# Substitutions in a nanobody directed at a BrnT family toxin

A tryptophan lies in a strand near the N terminus of the target, a BrnT family toxin from Alphaproteobacteria. Together with a nearby phenylalanine, several charged residues and one face of a helix, it forms the site addressed by this nanobody.

Target sequence: MEFEWDEAKDRANRAKHGIGFEEAARVFLAAHVTVAARPGPDGEARWKVLGPLKRGMIAAVIHTDRQGRIRIISARPAKRRERRIYYGTDSPGQT

Starting nanobody: EVQLLESGGGEVQPGGSLRLSCAASGFTITDYWMSWYRQAPGKQREWVSVILLSGSTNYAESVKGRFTISRDNAKNTLYLQMSSLRAEDTAVYYCVRINLIIDGRSPGGATYWGQGTLVTVKP

In silico complex, binder last:
């Protein structure tokens, strides 16, 4: 598992959402839920990872996969619907 | 050449403590995320802890408050201090180097796994 990002996007994400990409990447290390996201400008598949980042917060992390590398695009607090997906799926309560 | 040499595993009674070490060579551990994973018999590999480039640490909920990840940069060595051990902590513990690429720059190499060290907590 490898991670990549643009430093400028990381700075912008910190300014907008208070979340840095190094911090956000931690959601990939533990159990998480992945759903499809809206594709990128060139039709590149994007994914949304839902997972805990801080006590009481679920983050939504948008990424693309590039030959086994995880390219982080954005990270923000999860919306109510996204939290329900995380908590209401089999992944968090599954065996 | 990259090497991760884990040590410090062994048998311990419930409630006991162990300290795992991971001596790294061929790279500088502060250039990577360094992490511990474990695999119990018949289970998938499970993330345990990570120390980030910043030195910030994070833990799986199952070990938080009982395990401490640290590093000695002068010795290029990663540690996992385990305390209050339970039977469910029995597993092979792996030291893991996780690569990062920022603005197309990387210190090089891919994610690399050590060979593991066995920790057995008696029932």
């Amino acid at each position: 598992m490898e991670f990549e990002w643009d430093e400028a996007k990381d700075r912008a994400n910190r300014a907008k959402h208070g979340i840095g990409f190094e911090e956000a990447a931690r959601v990939f290390l533990a159990a998480h839920v992945t759903v499809a996201a809206r594709p990128g400008p060139d039709g590149e598949a994007r994914w949304k990872v839902l997972g805990p980042l801080k006590r009481g917060m679920i983050a939504a992390v948008i990424h693309t996969d590039r030959q086994g590398r995880i390219r982080i695009i954005s990270a923000r607090p999860a919306k109510r619907r996204e939290r329900r997906i995380y908590y209401g799926t089999d992944s968090p309560g599954q065996t | 050449e990259v090497q991760l040499l884990e040590s410090g595993g062994g048998e311990v009674q419930p409630g006991g403590s162990l300290r795992l070490s991971c001596a790294a060579s061929g790279f500088t551990i502060t250039d990577y995320w360094m992490s511990w994973y474990r695999q119990a018999p018949g289970k998938q590999r499970e993330w345990v802890s990570v120390i980030l480039l910043s030195g910030s640490t994070n833990y799986a909920e199952s070990v938080k408050g009982r395990f401490t990840i640290s590093r000695d940069n002068a010795k290029n060595t990663l540690y996992l201090q385990m305390s209050s051990l339970r039977a469910e902590d029995t597993a092979v513990y792996y030291c893991v180097r996780i690569n990062l690429i920022i603005d197309g720059r990387s210190p090089g190499g891919a994610t690399y796994w050590g060979q593991g060290t066995l920790v057995t907590v008696k029932p």

Every structure and binding outcome here comes from computation, not experiment. Residues are numbered sequentially along each chain, without an antibody scheme.

In the starting model, the binder's CDR3 pairs backbone to backbone with target Phe3 and Trp5, while binder Trp33, Trp47 and CDR2 cover the helix bearing target Glu22, Arg26 and Leu29. Each design is built on the best one so far, called the reference, and compared with it.

## Thr111His

Binder Thr111, in CDR3, hydrogen-bonds to the backbone of target Met1. With the reference as the baseline, Thr111His lowers predicted affinity and is not kept. The model cannot place this design reliably, so its contacts offer no explanation.

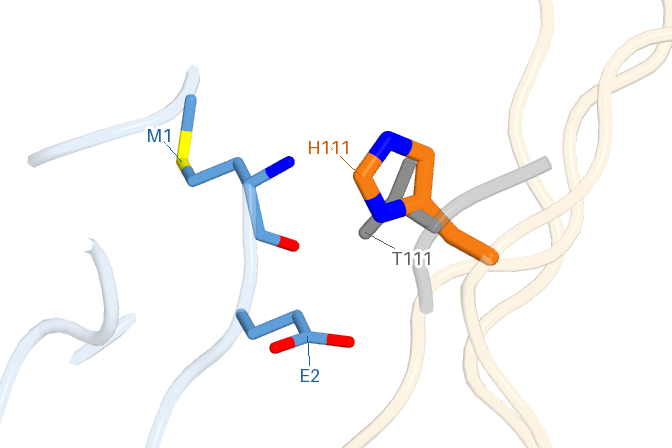
Thr111His beside target Met1 and Glu2, with the old side chain gray, the new one orange and target residues blue. Only one of the repeated predictions is pictured each time, with dashes for its possible hydrogen bonds; the description keeps to bonds found in a majority of the models.

## Asn58Asp

Binder Asn58, in CDR2, rests against target Arg26. When introduced into this binder, Asn58Asp greatly improves predicted binding, and the design becomes the reference. The aspartate forms a salt bridge with Arg26 and also reaches target Lys54, while the backbone of binder Tyr59 gains a hydrogen bond to Arg26. A negative charge probably suits this basic patch well enough to outweigh some lost packing by binder Leu52 and Leu53.

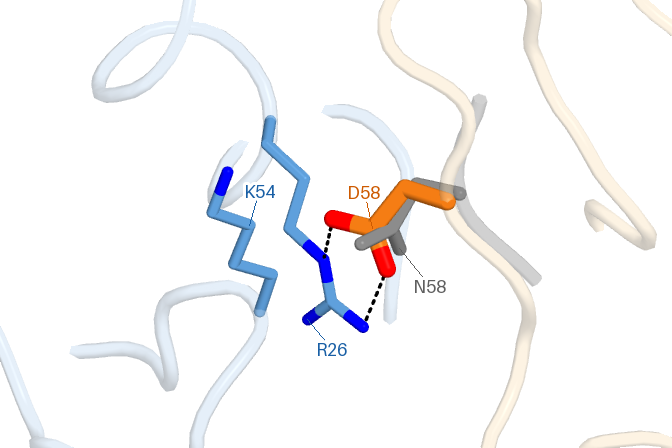
Asn58Asp with target Arg26 and Lys54.

## Thr111Gln

Binder Thr111 still bonds to the backbone of target Met1. Carrying Thr111Gln, the nanobody is predicted to bind more weakly than the reference, so threonine stays. Glutamine preserves the hydrogen bond and even adds packing against Met1, leaving the decline unexplained by the contacts.

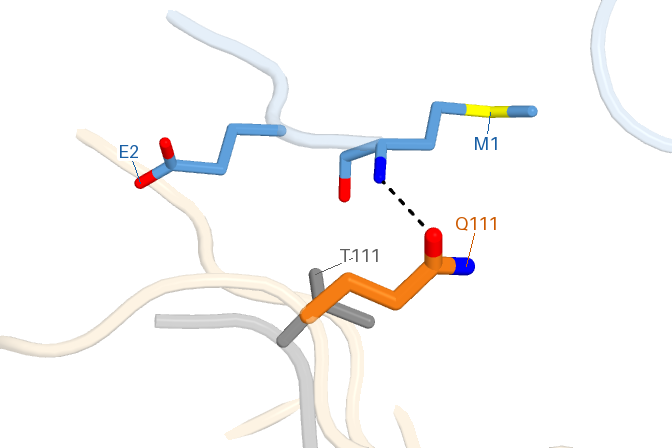
Thr111Gln with target Met1 and Glu2.

## Ile101Gly

Binder Ile101, in CDR3, pairs with the backbone of target Phe3 and Trp5 and lays its side chain against target Glu4 and Arg69. Ile101Gly makes modelled binding much weaker and is discarded. No dependable bound structure emerges. Glycine removes the side chain and frees the backbone, which may destabilize the strand pairing.

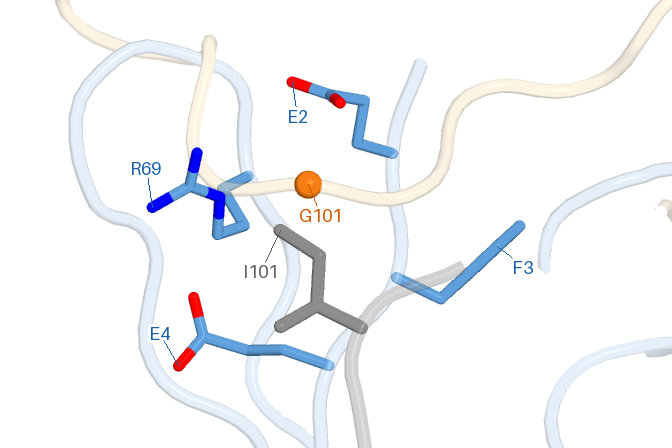
Ile101Gly laid onto the reference's pose, with target Glu2, Phe3, Glu4 and Arg69.

## Ser54Phe

Binder Ser54, in CDR2, only grazes target Glu22. Relative to the reference, Ser54Phe lowers computed affinity, and serine is retained. Phenylalanine finds no lasting partner, and backbone hydrogen bonds disappear from binder Leu53 to target Glu22 and from binder Tyr59 to target Arg26. The bulky ring may unsettle CDR2.

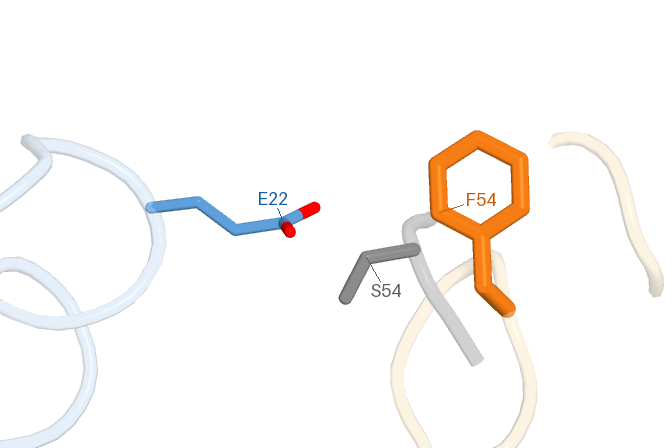
Ser54Phe with target Glu22.

## Asp58Ser

Binder Asp58 forms a salt bridge with target Arg26 and touches target Lys54. In this binder, Asp58Ser impairs predicted binding, so aspartate stays. Serine hardly reaches Arg26, and the backbone bond from binder Tyr59 is lost amid other shifts across the interface. Both neutral residues tried at this position trail aspartate, suggesting that charge matters.

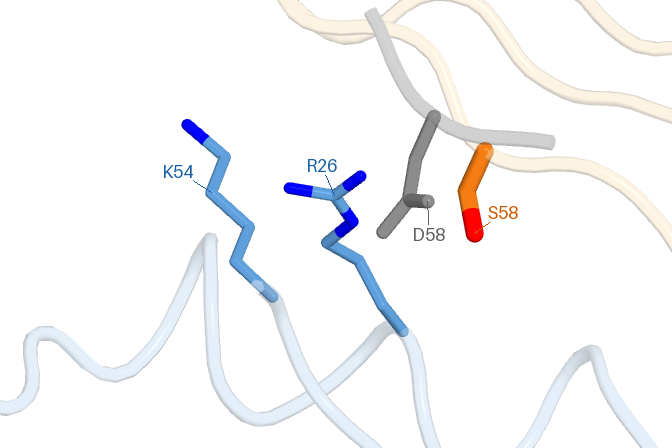
Asp58Ser with target Arg26 and Lys54.

## Asn99Arg + Ile101Thr

In CDR3, binder Asn99 hydrogen-bonds to target Glu2 and pairs with the backbone of Phe3, while binder Ile101 lies against target Glu4 and Arg69. Carrying both substitutions, the nanobody is expected to bind about as well as the reference, and neither is adopted.

Arg99 forms a salt bridge with Glu2. Thr101 keeps the strand pairing and the Glu4 contact but leaves Arg69, and binder Leu53 loses its bond to target Glu22. A gain and a loss may cancel, or both substitutions may matter little.

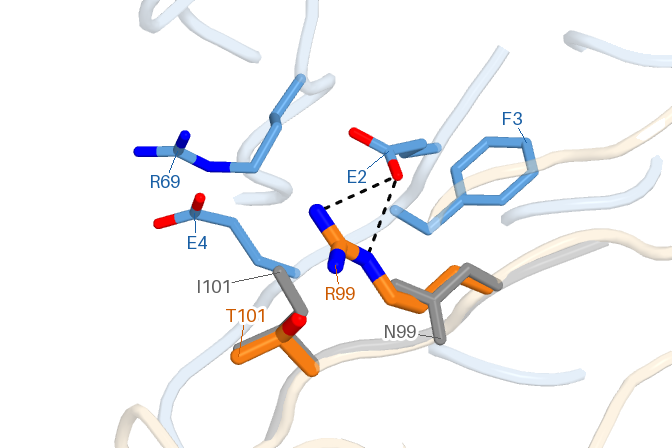
Asn99Arg + Ile101Thr with target Glu2, Phe3, Glu4 and Arg69.

## Asn99Arg + Ala110Gly

Binder Asn99 hydrogen-bonds to target Glu2, which binder Ala110, also in CDR3, only brushes. Asn99Arg + Ala110Gly makes predicted binding stronger, and both pass into the new reference. Arg99 again forms a salt bridge with Glu2, while Gly110 stays at the margin. The charge pair may help, as may the freedom glycine gives the loop, but this design cannot separate their effects.

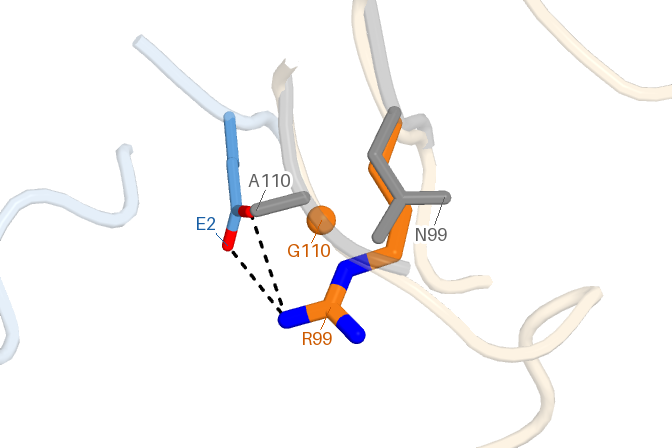
Asn99Arg + Ala110Gly with target Glu2.

## Leu53Lys

Binder Leu53, in CDR2, hydrogen-bonds through its backbone to target Glu22. With the reference as the baseline, Leu53Lys sharply lowers predicted affinity and is dropped. Despite its opposite charge, lysine makes only glancing contact with Glu22, and the backbone bond is gone. Binder Trp47 and Tyr59 also lose contacts with target Arg26, as does binder Asp58 with target Lys54. Leucine probably helps hold CDR2 in shape.

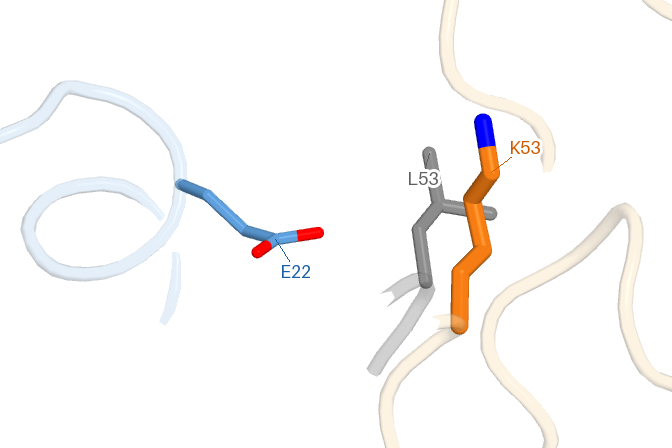
Leu53Lys with target Glu22.

## Arg99Tyr + Ile101Ala

Binder Arg99 makes the salt bridge to target Glu2, and binder Ile101 rests on target Glu4. Introduced together, these substitutions severely impair modelled binding, and the reference stands. Backbone pairing survives, and Tyr99 hydrogen-bonds to target Arg69, but the salt bridge and the Glu4 packing vanish. Binder Trp33 and Trp47 also lose some contact with the helix. Either substitution, or both, could be responsible.

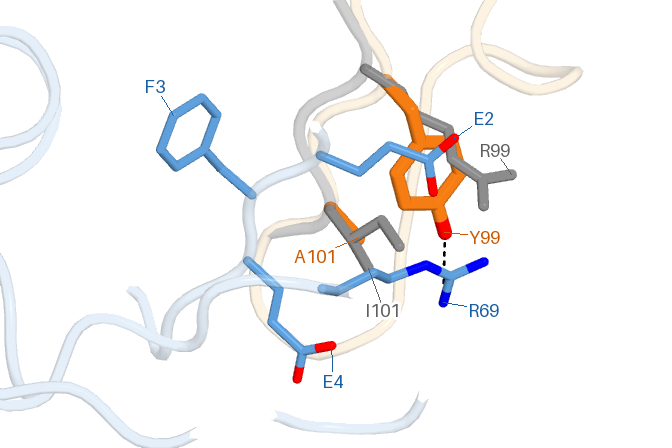
Arg99Tyr + Ile101Ala with target Glu2, Phe3, Glu4 and Arg69.

## Arg99Lys

Binder Arg99 lies along target Glu2 and pairs with its charge. Carrying Arg99Lys, the nanobody is predicted to bind far more weakly than the reference, so arginine remains. Lysine still touches Glu2 and keeps the backbone pairing, but forms no salt bridge. Positive charge alone appears insufficient, although this modest change in contacts may not account for so large a drop.

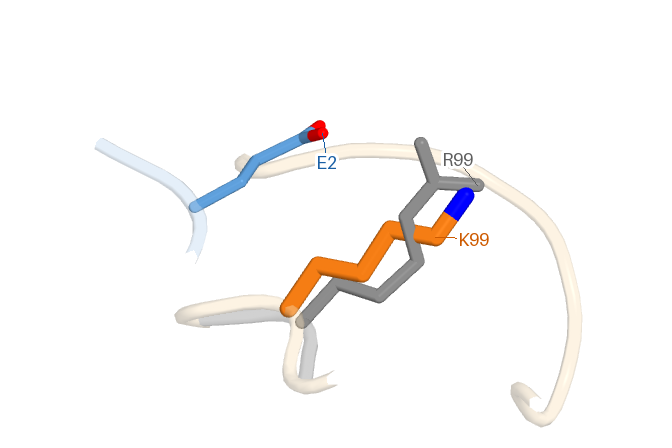
Arg99Lys with target Glu2.

## Leu52His

Binder Leu52, in CDR2, sits against target Glu22. Leu52His makes computed binding weaker and is not kept. Histidine retains that contact, but binder Trp33 and Leu53 lose their hydrogen bonds to Glu22, and Trp33 trades target Leu29 for Trp5. The polar ring probably disturbs the arrangement around the glutamate.

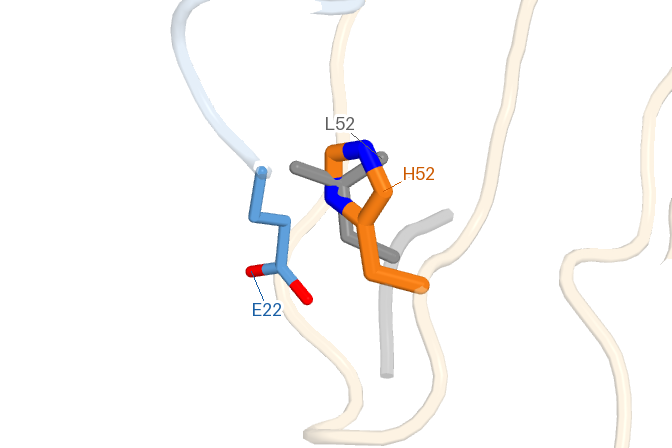
Leu52His with target Glu22.

## Tyr59Phe

Binder Tyr59, in CDR2, bonds to target Arg26 through its backbone. Tyr59Phe keeps predicted affinity near that of the reference, which is unchanged. Phenylalanine has only marginal contact with Arg26, so neither the hydroxyl group nor that backbone bond seems essential.

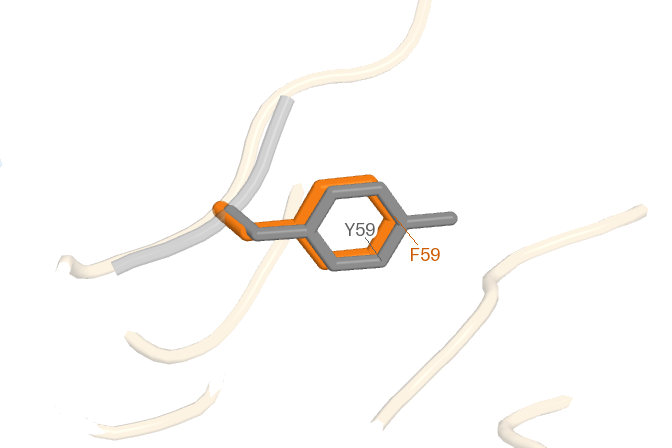
Tyr59Phe, with no target residue near enough to be drawn.

## Ile101Phe

Binder Ile101 pairs with target Phe3 and Trp5 and contacts Glu4. When introduced into this binder, Ile101Phe greatly impairs predicted binding, and isoleucine stays. Phenylalanine keeps these contacts and adds target Arg69, while binder Trp33 loses target Leu29, which scarcely explains the size of the effect. The position may prefer a β-branched residue, a type that favors an extended backbone. That would fit the designs containing glycine, alanine and threonine too.

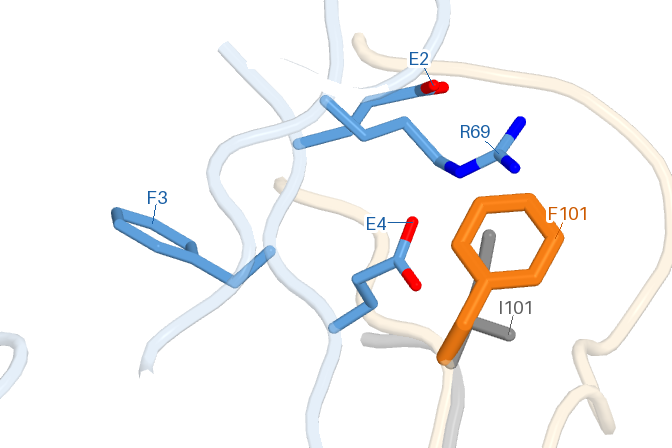
Ile101Phe with target Glu2, Phe3, Glu4 and Arg69.

## Arg99Val + Ile102Leu

Binder Arg99 forms its salt bridge with target Glu2, while binder Ile102, further along CDR3, lies against target Trp5 and Glu7. Carrying this pair, the nanobody is expected to bind much like the reference, and neither substitution is carried forward.

Leu102 keeps the contacts of isoleucine. Val99 retains packing and backbone pairing without a salt bridge, so that bridge is dispensable in this setting. Valine's preference for strands may compensate in a way lysine cannot, or Leu102 may offset a loss.

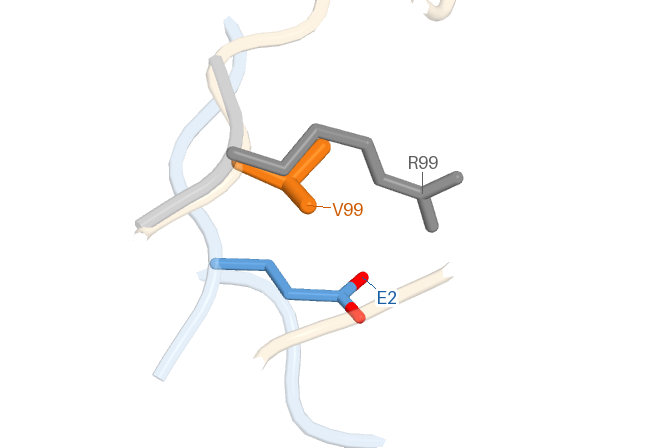
Arg99Val with target Glu2.

## Leu100Val

Binder Leu100, within the paired stretch of CDR3, contacts target Trp5. Leu100Val makes predicted binding stronger, and the design becomes the reference. Valine touches both target Phe3 and Trp5, and binder Ser54 gains backbone and side-chain hydrogen bonds to target Glu22. The shorter, β-branched residue may fit the aromatic surface better and let CDR2 settle against the helix.

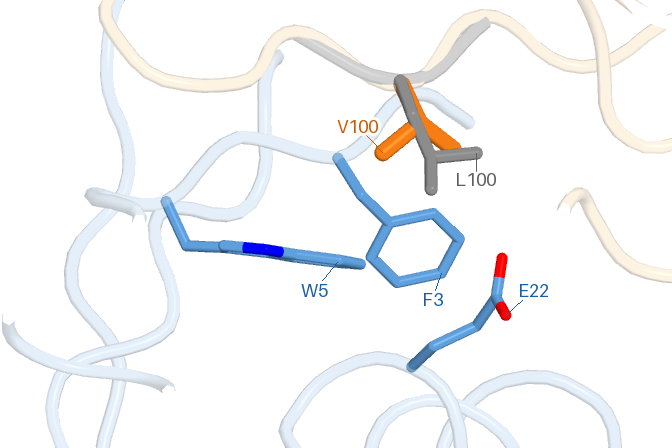
Leu100Val with target Phe3, Trp5 and Glu22.

## Asn58Asp + Asn99Arg + Leu100Val + Ala110Gly

The best design overall carries these four substitutions. Its interface is modelled with confidence, and its predicted binding is far stronger than that of the starting nanobody.

Final sequence: EVQLLESGGGEVQPGGSLRLSCAASGFTITDYWMSWYRQAPGKQREWVSVILLSGSTDYAESVKGRFTISRDNAKNTLYLQMSSLRAEDTAVYYCVRIRVIIDGRSPGGGTYWGQGTLVTVKP

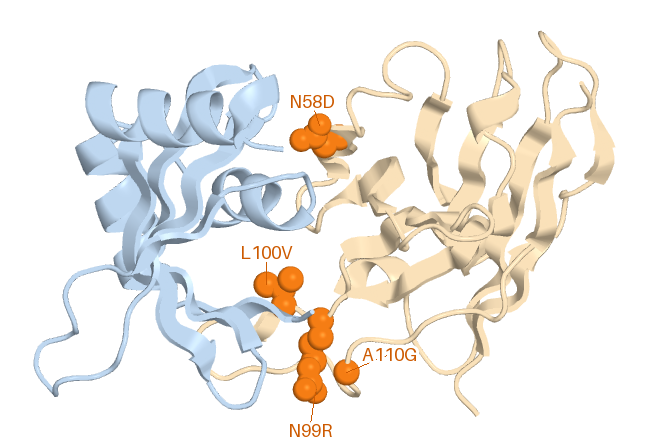
The final complex, with the target pale blue, the binder pale orange and side chains that differ from the start as orange spheres.

## What the target asks of a binder

The predictions favor a CDR3 that runs as a strand beside target Phe3 and Trp5, with compact hydrophobic side chains: valine at binder position 100, isoleucine at 101, and isoleucine or perhaps leucine at 102. Arginine at 99, facing target Glu2, does well together with glycine at 110, although valine at 99 is tolerated alongside Leu102.

At the helix, the models favor aspartate at binder position 58, opposite target Arg26 and Lys54. They also favor keeping binder Leu52, Leu53 and Ser54 around target Glu22. Binder Trp33 and Trp47 supply broad packing, though neither is varied here.

The substitutions to avoid, on these predictions, are glycine or phenylalanine at binder position 101, lysine at 53 or 99, histidine at 52, phenylalanine at 54, and histidine or glutamine at 111. A complementary charge appears useful only where the side chain can meet its partner without disturbing the loop that carries it.